# Shaping a nanobody interface against VapC

The target is the ribonuclease VapC from Hyphomicrobiales, a member of a family of bacterial toxins that cleave RNA. The binder is a 112-residue nanobody.

Target sequence: MAYLLDVSVVIALIDRTHIGHDAANLWFADARPRGWATCPIVENGVVRIMSQSSYPNAQASPAVVAAALQQLCRLPAHEFWPDGLSLTSSTLFDLQALSSAHHVTDMYLLGLAAAHDGKLATFDRRLRTEAVQNGPQHIEIIA

Starting nanobody: EVQLVESGGGLVQAGGSLRLSCVASGITISGKRMAWYRQPPGNERDWVATIGDSSKVYADSVKGRFTVSRDNAKNTLYLQMNSLEPEDTATYYCWDPRAKIWGQGTLVTVSS

Folding the sequences together gives this model.
Amino acid sequence: MAYLLDVSVVIALIDRTHIGHDAANLWFADARPRGWATCPIVENGVVRIMSQSSYPNAQASPAVVAAALQQLCRLPAHEFWPDGLSLTSSTLFDLQALSSAHHVTDMYLLGLAAAHDGKLATFDRRLRTEAVQNGPQHIEIIA
Amino acid sequence: EVQLVESGGGLVQAGGSLRLSCVASGITISGKRMAWYRQPPGNERDWVATIGDSSKVYADSVKGRFTVSRDNAKNTLYLQMNSLEPEDTATYYCWDPRAKIWGQGTLVTVSS
Repeated sequence: MAYLLDVSVVIALIDRTHIGHDAANLWFADARPRGWATCPIVENGVVRIMSQSSYPNAQASPAVVAAALQQLCRLPAHEFWPDGLSLTSSTLFDLQALSSAHHVTDMYLLGLAAAHDGKLATFDRRLRTEAVQNGPQHIEIIA
Repeated sequence: EVQLVESGGGLVQAGGSLRLSCVASGITISGKRMAWYRQPPGNERDWVATIGDSSKVYADSVKGRFTVSRDNAKNTLYLQMNSLEPEDTATYYCWDPRAKIWGQGTLVTVSS
């Protein structure tokens, strides 16, 4: 069982001032030995979001954020899951079930977790799984 | 030195079958998540199949036609490809997501 970490979970692990920092690190200490993953969308998202001038917590330059992410990814049991899934051409996704723009990335990441026989780890208790085939089996909510 | 080496590619007629092998050395593949990807000419690398400890997952385009398996004694990953179509033409790669290594690839060409 491996966990694909969504963008917010990775940010919470890296950023001490994030409200979810303690919860993410407690969960990660237990989950990490089972296997954990990042993918291109998550890595790009972490660097972009934490380097925006509007980021409210421990904002830093893209280079500093990327270095912190690199150090996180050197921890044991890390996997990299390449992009190789198309939102528009895979029947894993039910595009008619998309209800809002901000769910699109979460749906894609859930599908990627399913494709790699893993679970998407997220803080979002409201994440809807109906747009991904077998979606409920592939989600991990961090309390 | 850790290596993944694919073999078994070649030219095959539509409707035919082919079995690809990926031999691992320097690492053990037993119980590990391993995957097959393919890169059609002029396109990006697409996911094909994943084999985990107890489960197998397939891309919709190959489901029912392709089977991923492994032989732990030979430290080898397999992709059995049946009912091949011209759209299956690609270079096929195995991927170890933990070690973060690709094989060199083996070319499959499906002719009409």

The site comprises a target strand, His78 to Trp81, the loop that follows it, and a helix end around Ala115, His116 and Asp117. Numbering is sequential along each chain and follows no antibody scheme. Every structure and binding outcome here comes from computation, not measurement. Each variant is compared with the parent, the best design up to that point.

## The flanks of the site

S55R+K100R improves predicted binding. In CDR2, Ser55 hydrogen-bonds to target Asp117, whereas the longer, positive Arg55 lies against that acid and forms a salt bridge. In CDR3, Arg100 keeps the lysine's hydrogen bond to target His78 and its contact with Phe80. The charge pair is a plausible source of the gain, but neither replacement is isolated. Both are carried into the new parent.

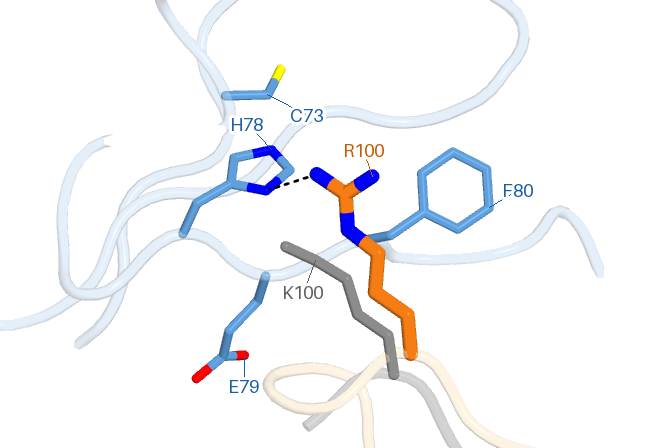
K100R beside target His78, Glu79 and Phe80, with the old side chain gray, the new one orange and target residues blue. In every panel, a dashed line is a polar contact in that particular model; a bond that most other predictions lack is treated as absent in the text.

## CDR3 and the target strand

P97F is favored by the calculation. Pro97 in CDR3 rests against target Glu79 and shares a backbone hydrogen bond with Phe80. Phe97 preserves both and also reaches target Trp81, Pro82 and His116, suggesting that its flat ring covers a surface proline cannot. Nearby, binder Tyr37 loses its hydrogen bond to His116 while Thr50 gains one. This variant becomes the parent.

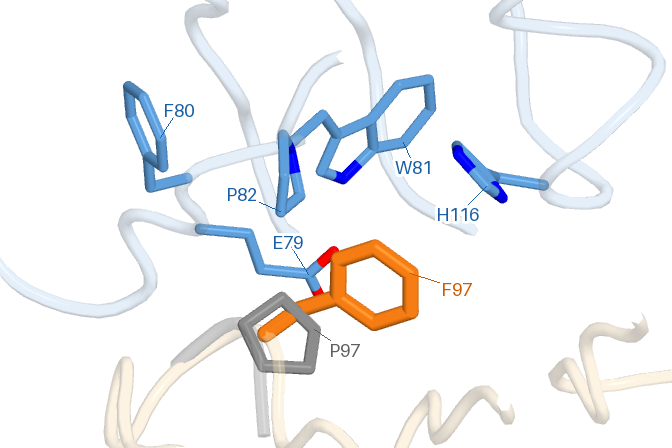
P97F among target Glu79, Trp81, Pro82 and His116.

T50S+F97L brings a large predicted loss. In the parent, Thr50 of CDR2 lies against target His116 and hydrogen-bonds to it and to the Ala115 backbone. Serine lacks threonine's methyl group, and leucine lacks the aromatic ring. No reliable complex emerges, so neither the new contacts nor each replacement's share can be assessed.

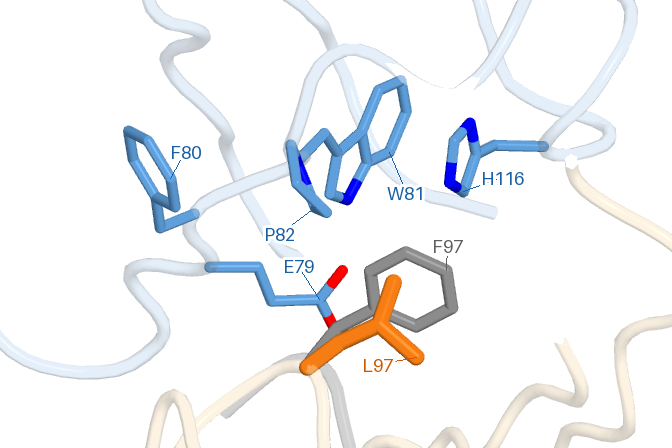
F97L with target Glu79, Trp81, Pro82 and His116.

With F97N+R100K, the modelled interface deteriorates sharply. Small, polar Asn97 still meets target Glu79 and the Phe80 backbone, but gives up Trp81, Pro82 and His116. Lys100 trades contact with Phe80 for a hydrogen bond to the His78 backbone, and the nanobody shifts position. Losing the ring is the likelier cause, since the starting design accommodates Lys100.

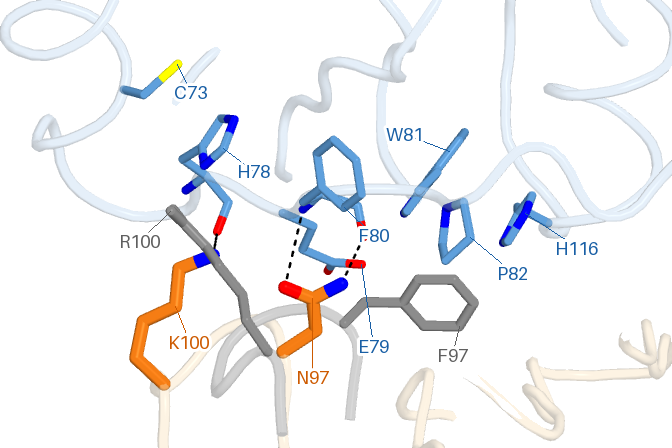
F97N+R100K along target His78 to Pro82, with His116.

R98L+R100S lowers predicted affinity. Leu98 touches target Ala77 and Glu79 but cannot reproduce the arginine's salt bridge to Glu79. Short Ser100 only grazes Phe80. Either the missing charge pair or the reduced cover of that ring could contribute.

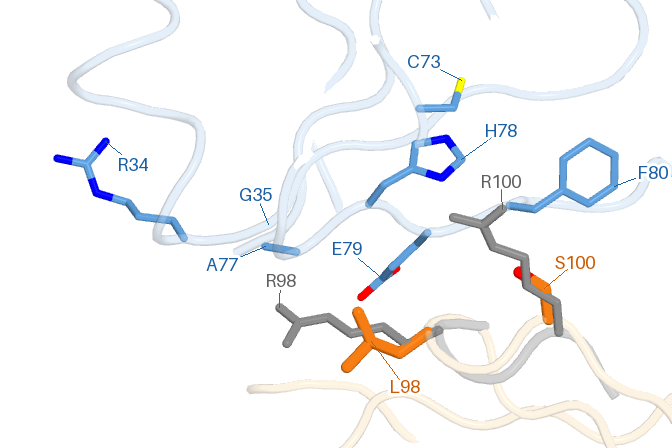
R98L+R100S near target Ala77, His78, Glu79 and Phe80.

## Around His116 and Asp117

R33K is strongly disfavored by the calculation. Arg33 in CDR1 forms a salt bridge with target Glu79, lies against Trp81 and His116, and hydrogen-bonds to the backbones of His116 and Asp117. Lysine keeps the salt bridge and the His116 bond but loses the rest. Charge alone thus seems insufficient: arginine's flat guanidinium group can rest against rings while donating hydrogen bonds in several directions.

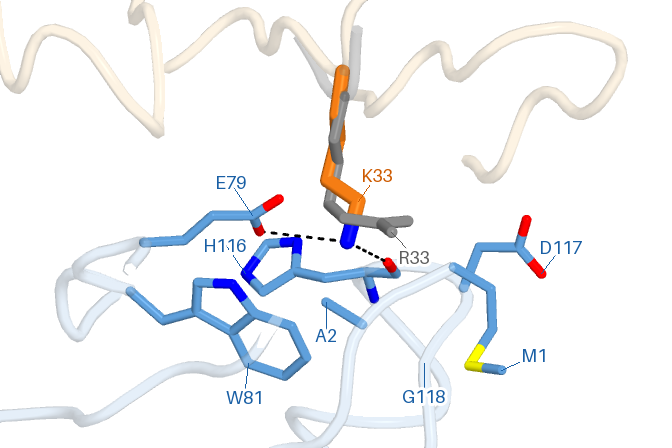
R33K among target Glu79, Trp81, His116 and Asp117.

G52R+F97Y greatly reduces predicted binding. Gly52 in CDR2 scarcely meets target Asp117, while Arg52 forms a salt bridge with it. Tyr97 retains the phenylalanine's contacts and adds a hydrogen bond to His116. However, binder Trp47 loses contact with His116, Thr50 loses its bond to that residue, and Asp53 loses its bond to the target Met1 backbone. Either larger side chain may be displacing its neighbors, so added polar contacts need not mean a better fit.

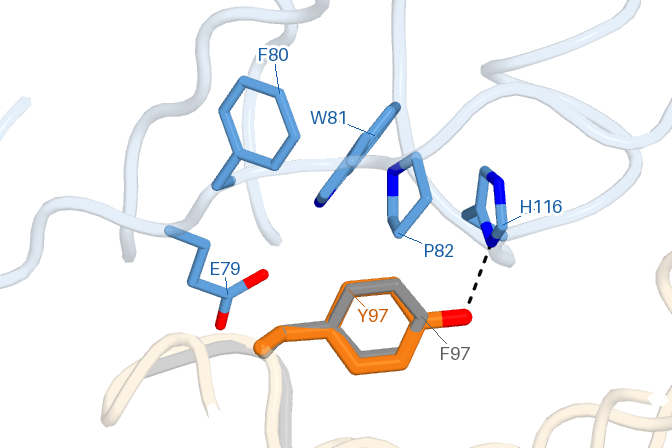
F97Y with target Glu79, Trp81, Pro82 and His116.

Predicted affinity falls steeply for T50M+F97G. Methionine is bulkier than Thr50 and lacks a hydroxyl for hydrogen bonding, while glycine removes the ring at 97 and makes the loop more flexible. The calculation finds no dependable docking arrangement, leaving the two effects unresolved.

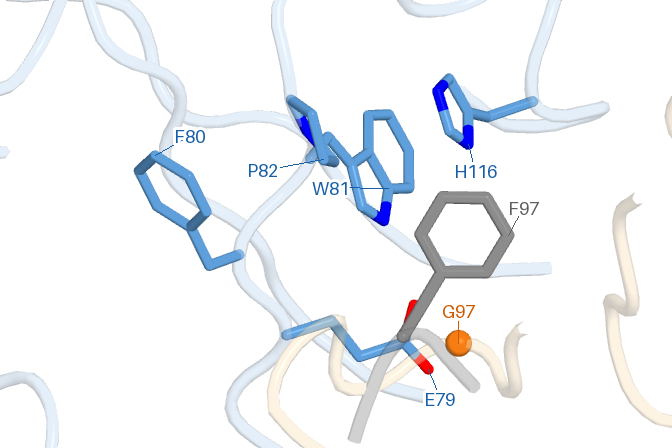
F97G beside target Glu79, Trp81, Pro82 and His116.

R33M+R98Q also gives a large predicted loss. Both parental arginines form salt bridges with target Glu79, and both replacements are neutral. The binder cannot be placed with confidence. Leaving that acid without its partners may be responsible, as may losing Arg33's wider network.

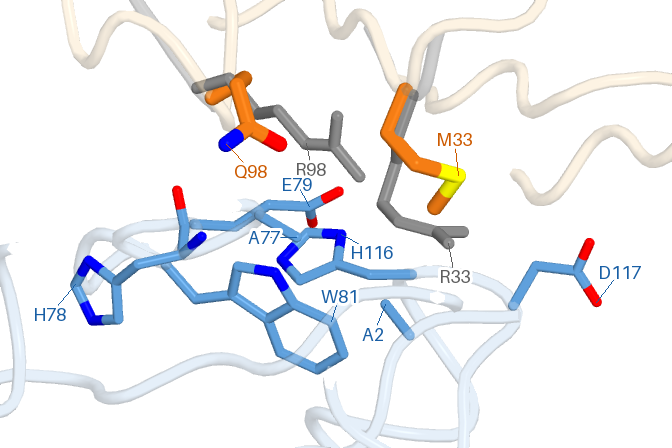
R33M+R98Q laid onto the parent's pose, near target Glu79, Trp81, His116 and Asp117.

For S54D+F97L, predicted binding is much reduced. Ser54 in CDR2 hydrogen-bonds through its backbone to target Asp117, but Asp54 makes no lasting target contact, perhaps because the acids repel. Leu97 keeps most of the phenylalanine's partners yet misses target Pro82. Both changes could matter.

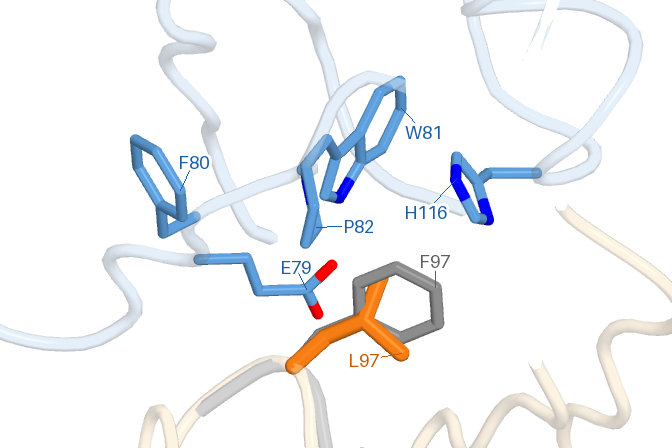
F97L against target Glu79, Trp81, Pro82 and His116.

The modelled interface deteriorates markedly with R55I. In the current parent, Arg55 lies against target Asp117, bonds to it through its own backbone and hydrogen-bonds to target Gln137. Branched, nonpolar Ile55 retains only the close contact with Asp117, and binder Asp53 loses its bond to target Met1. This polar edge appears to prefer a side chain that can hydrogen-bond.

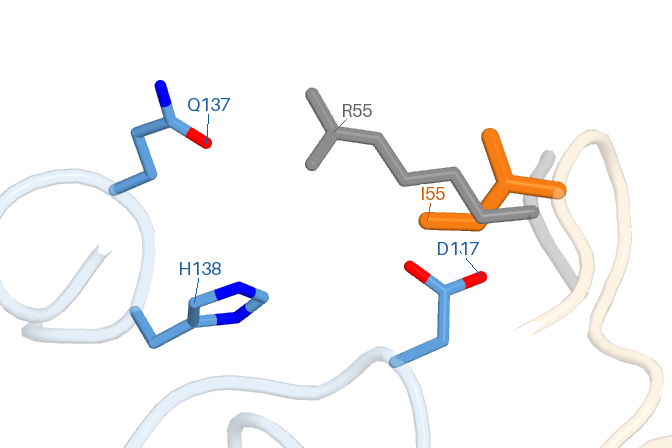
R55I near target Asp117, Gln137 and His138.

The calculation strongly disfavors R33Y. Tyrosine offers a flat surface, as Arg33 does, but has no positive charge for target Glu79 and fewer hydrogen-bond donors. No trustworthy binding mode results. Together with the lysine variant, this suggests that position 33 needs arginine's shape and charge at once.

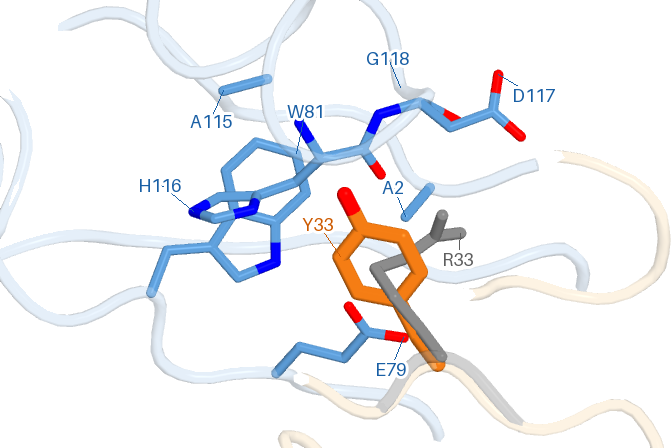
R33Y laid onto the parent's pose, among target Glu79, Trp81, His116 and Asp117.

G52F causes a severe predicted loss. It puts a bulky ring where glycine only brushes target Asp117, and the model settles on no credible complex. CDR2 may lack room here or need glycine's backbone freedom, and either reading also fits the Arg52 variant.

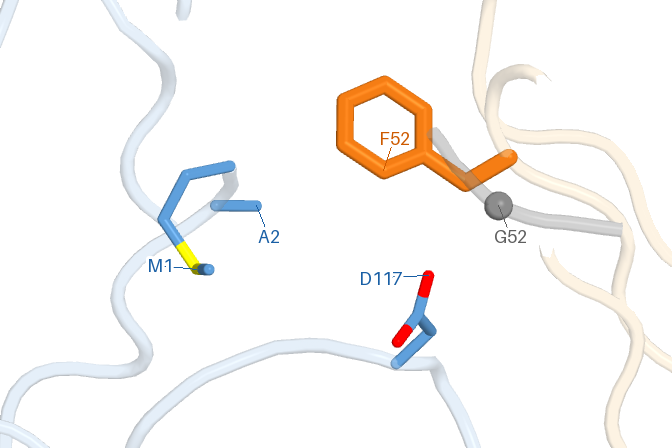
G52F laid onto the parent's pose, near target Met1, Ala2 and Asp117.

## The CDR3 contacts at Phe80

With R100F, predicted affinity is far lower. Phe100 rests against target Phe80 just as Arg100 does, so the local contacts do not explain the size of the drop. Elsewhere, binder Arg98 leaves target Ala77, and CDR2 loses hydrogen bonds to target Met1 and Asp117, which may reflect a subtle reseating of the binder.

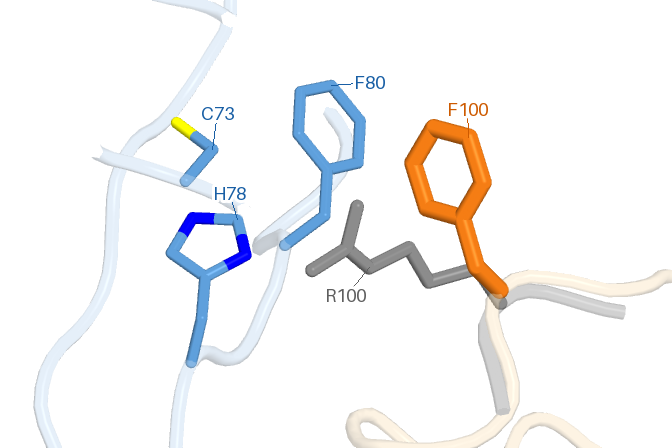
R100F beside target Cys73, His78 and Phe80.

W95F+R98Q leaves predicted binding essentially unchanged, and the parent is retained. Phe95 keeps contact with target Pro82 but loses the tryptophan's contact with Phe80 and its hydrogen bond to that residue's backbone. Gln98 only skims target Ala77 to Glu79, without a salt bridge. These interactions appear dispensable here, which points toward R33M and R100S as the more damaging replacements in the earlier pairs involving position 98, without proving it.

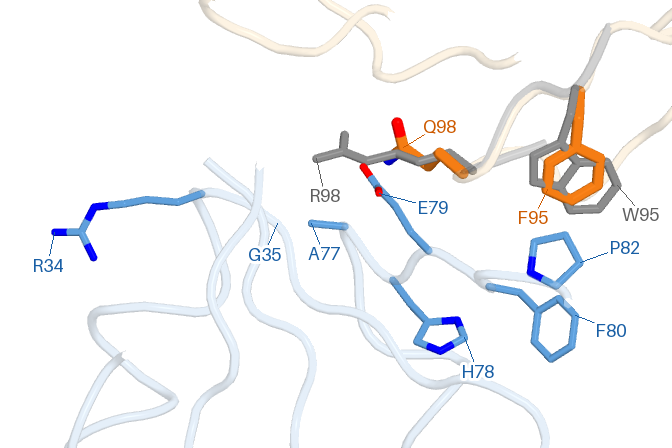
W95F+R98Q along target Ala77, Glu79, Phe80 and Pro82.

## The interface as a whole

The best design carries S55R+P97F+K100R. Its predicted binding is far better than that of the starting nanobody, although the modelled interface is only moderately confident.

Final nanobody: EVQLVESGGGLVQAGGSLRLSCVASGITISGKRMAWYRQPPGNERDWVATIGDSRKVYADSVKGRFTVSRDNAKNTLYLQMNSLEPEDTATYYCWDFRARIWGQGTLVTVSS

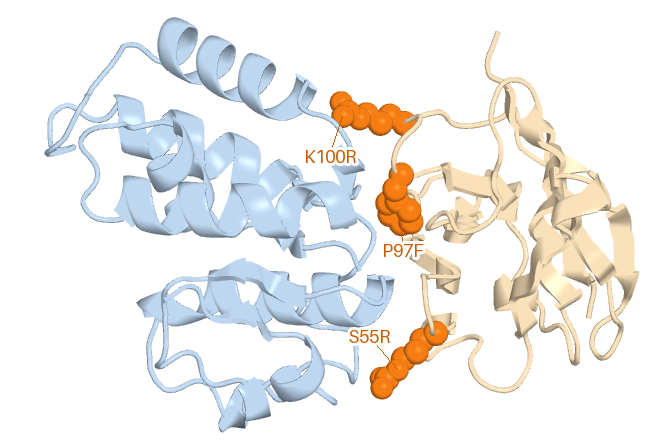
The final complex, with the target pale blue, the binder pale orange and side chains that differ from the start as orange spheres.

The predictions favor a binder that covers target Glu79, Trp81 and His116 with Arg33 and Phe97. Arginine supplies charge, a flat face and hydrogen bonds, while phenylalanine extends the cover to target Pro82. Every variant that gives up Phe97 fares much worse, though each also carries a second replacement.

At the flanks, the predictions favor Arg55 beside target Asp117 and Gln137, Arg100 over target Phe80, and glycine at 52. Thr50 and Ser54 are worth keeping, although neither is tested alone. Framework Tyr37, Trp47, Asp60 and Trp102 also touch the target but are never varied. Positions 95 and 98 look more tolerant.

The changes to avoid, on these predictions, are replacing Arg33, adding bulk at 52, putting nonpolar side chains at 55 or 100 and, less certainly, placing an acid near target Asp117.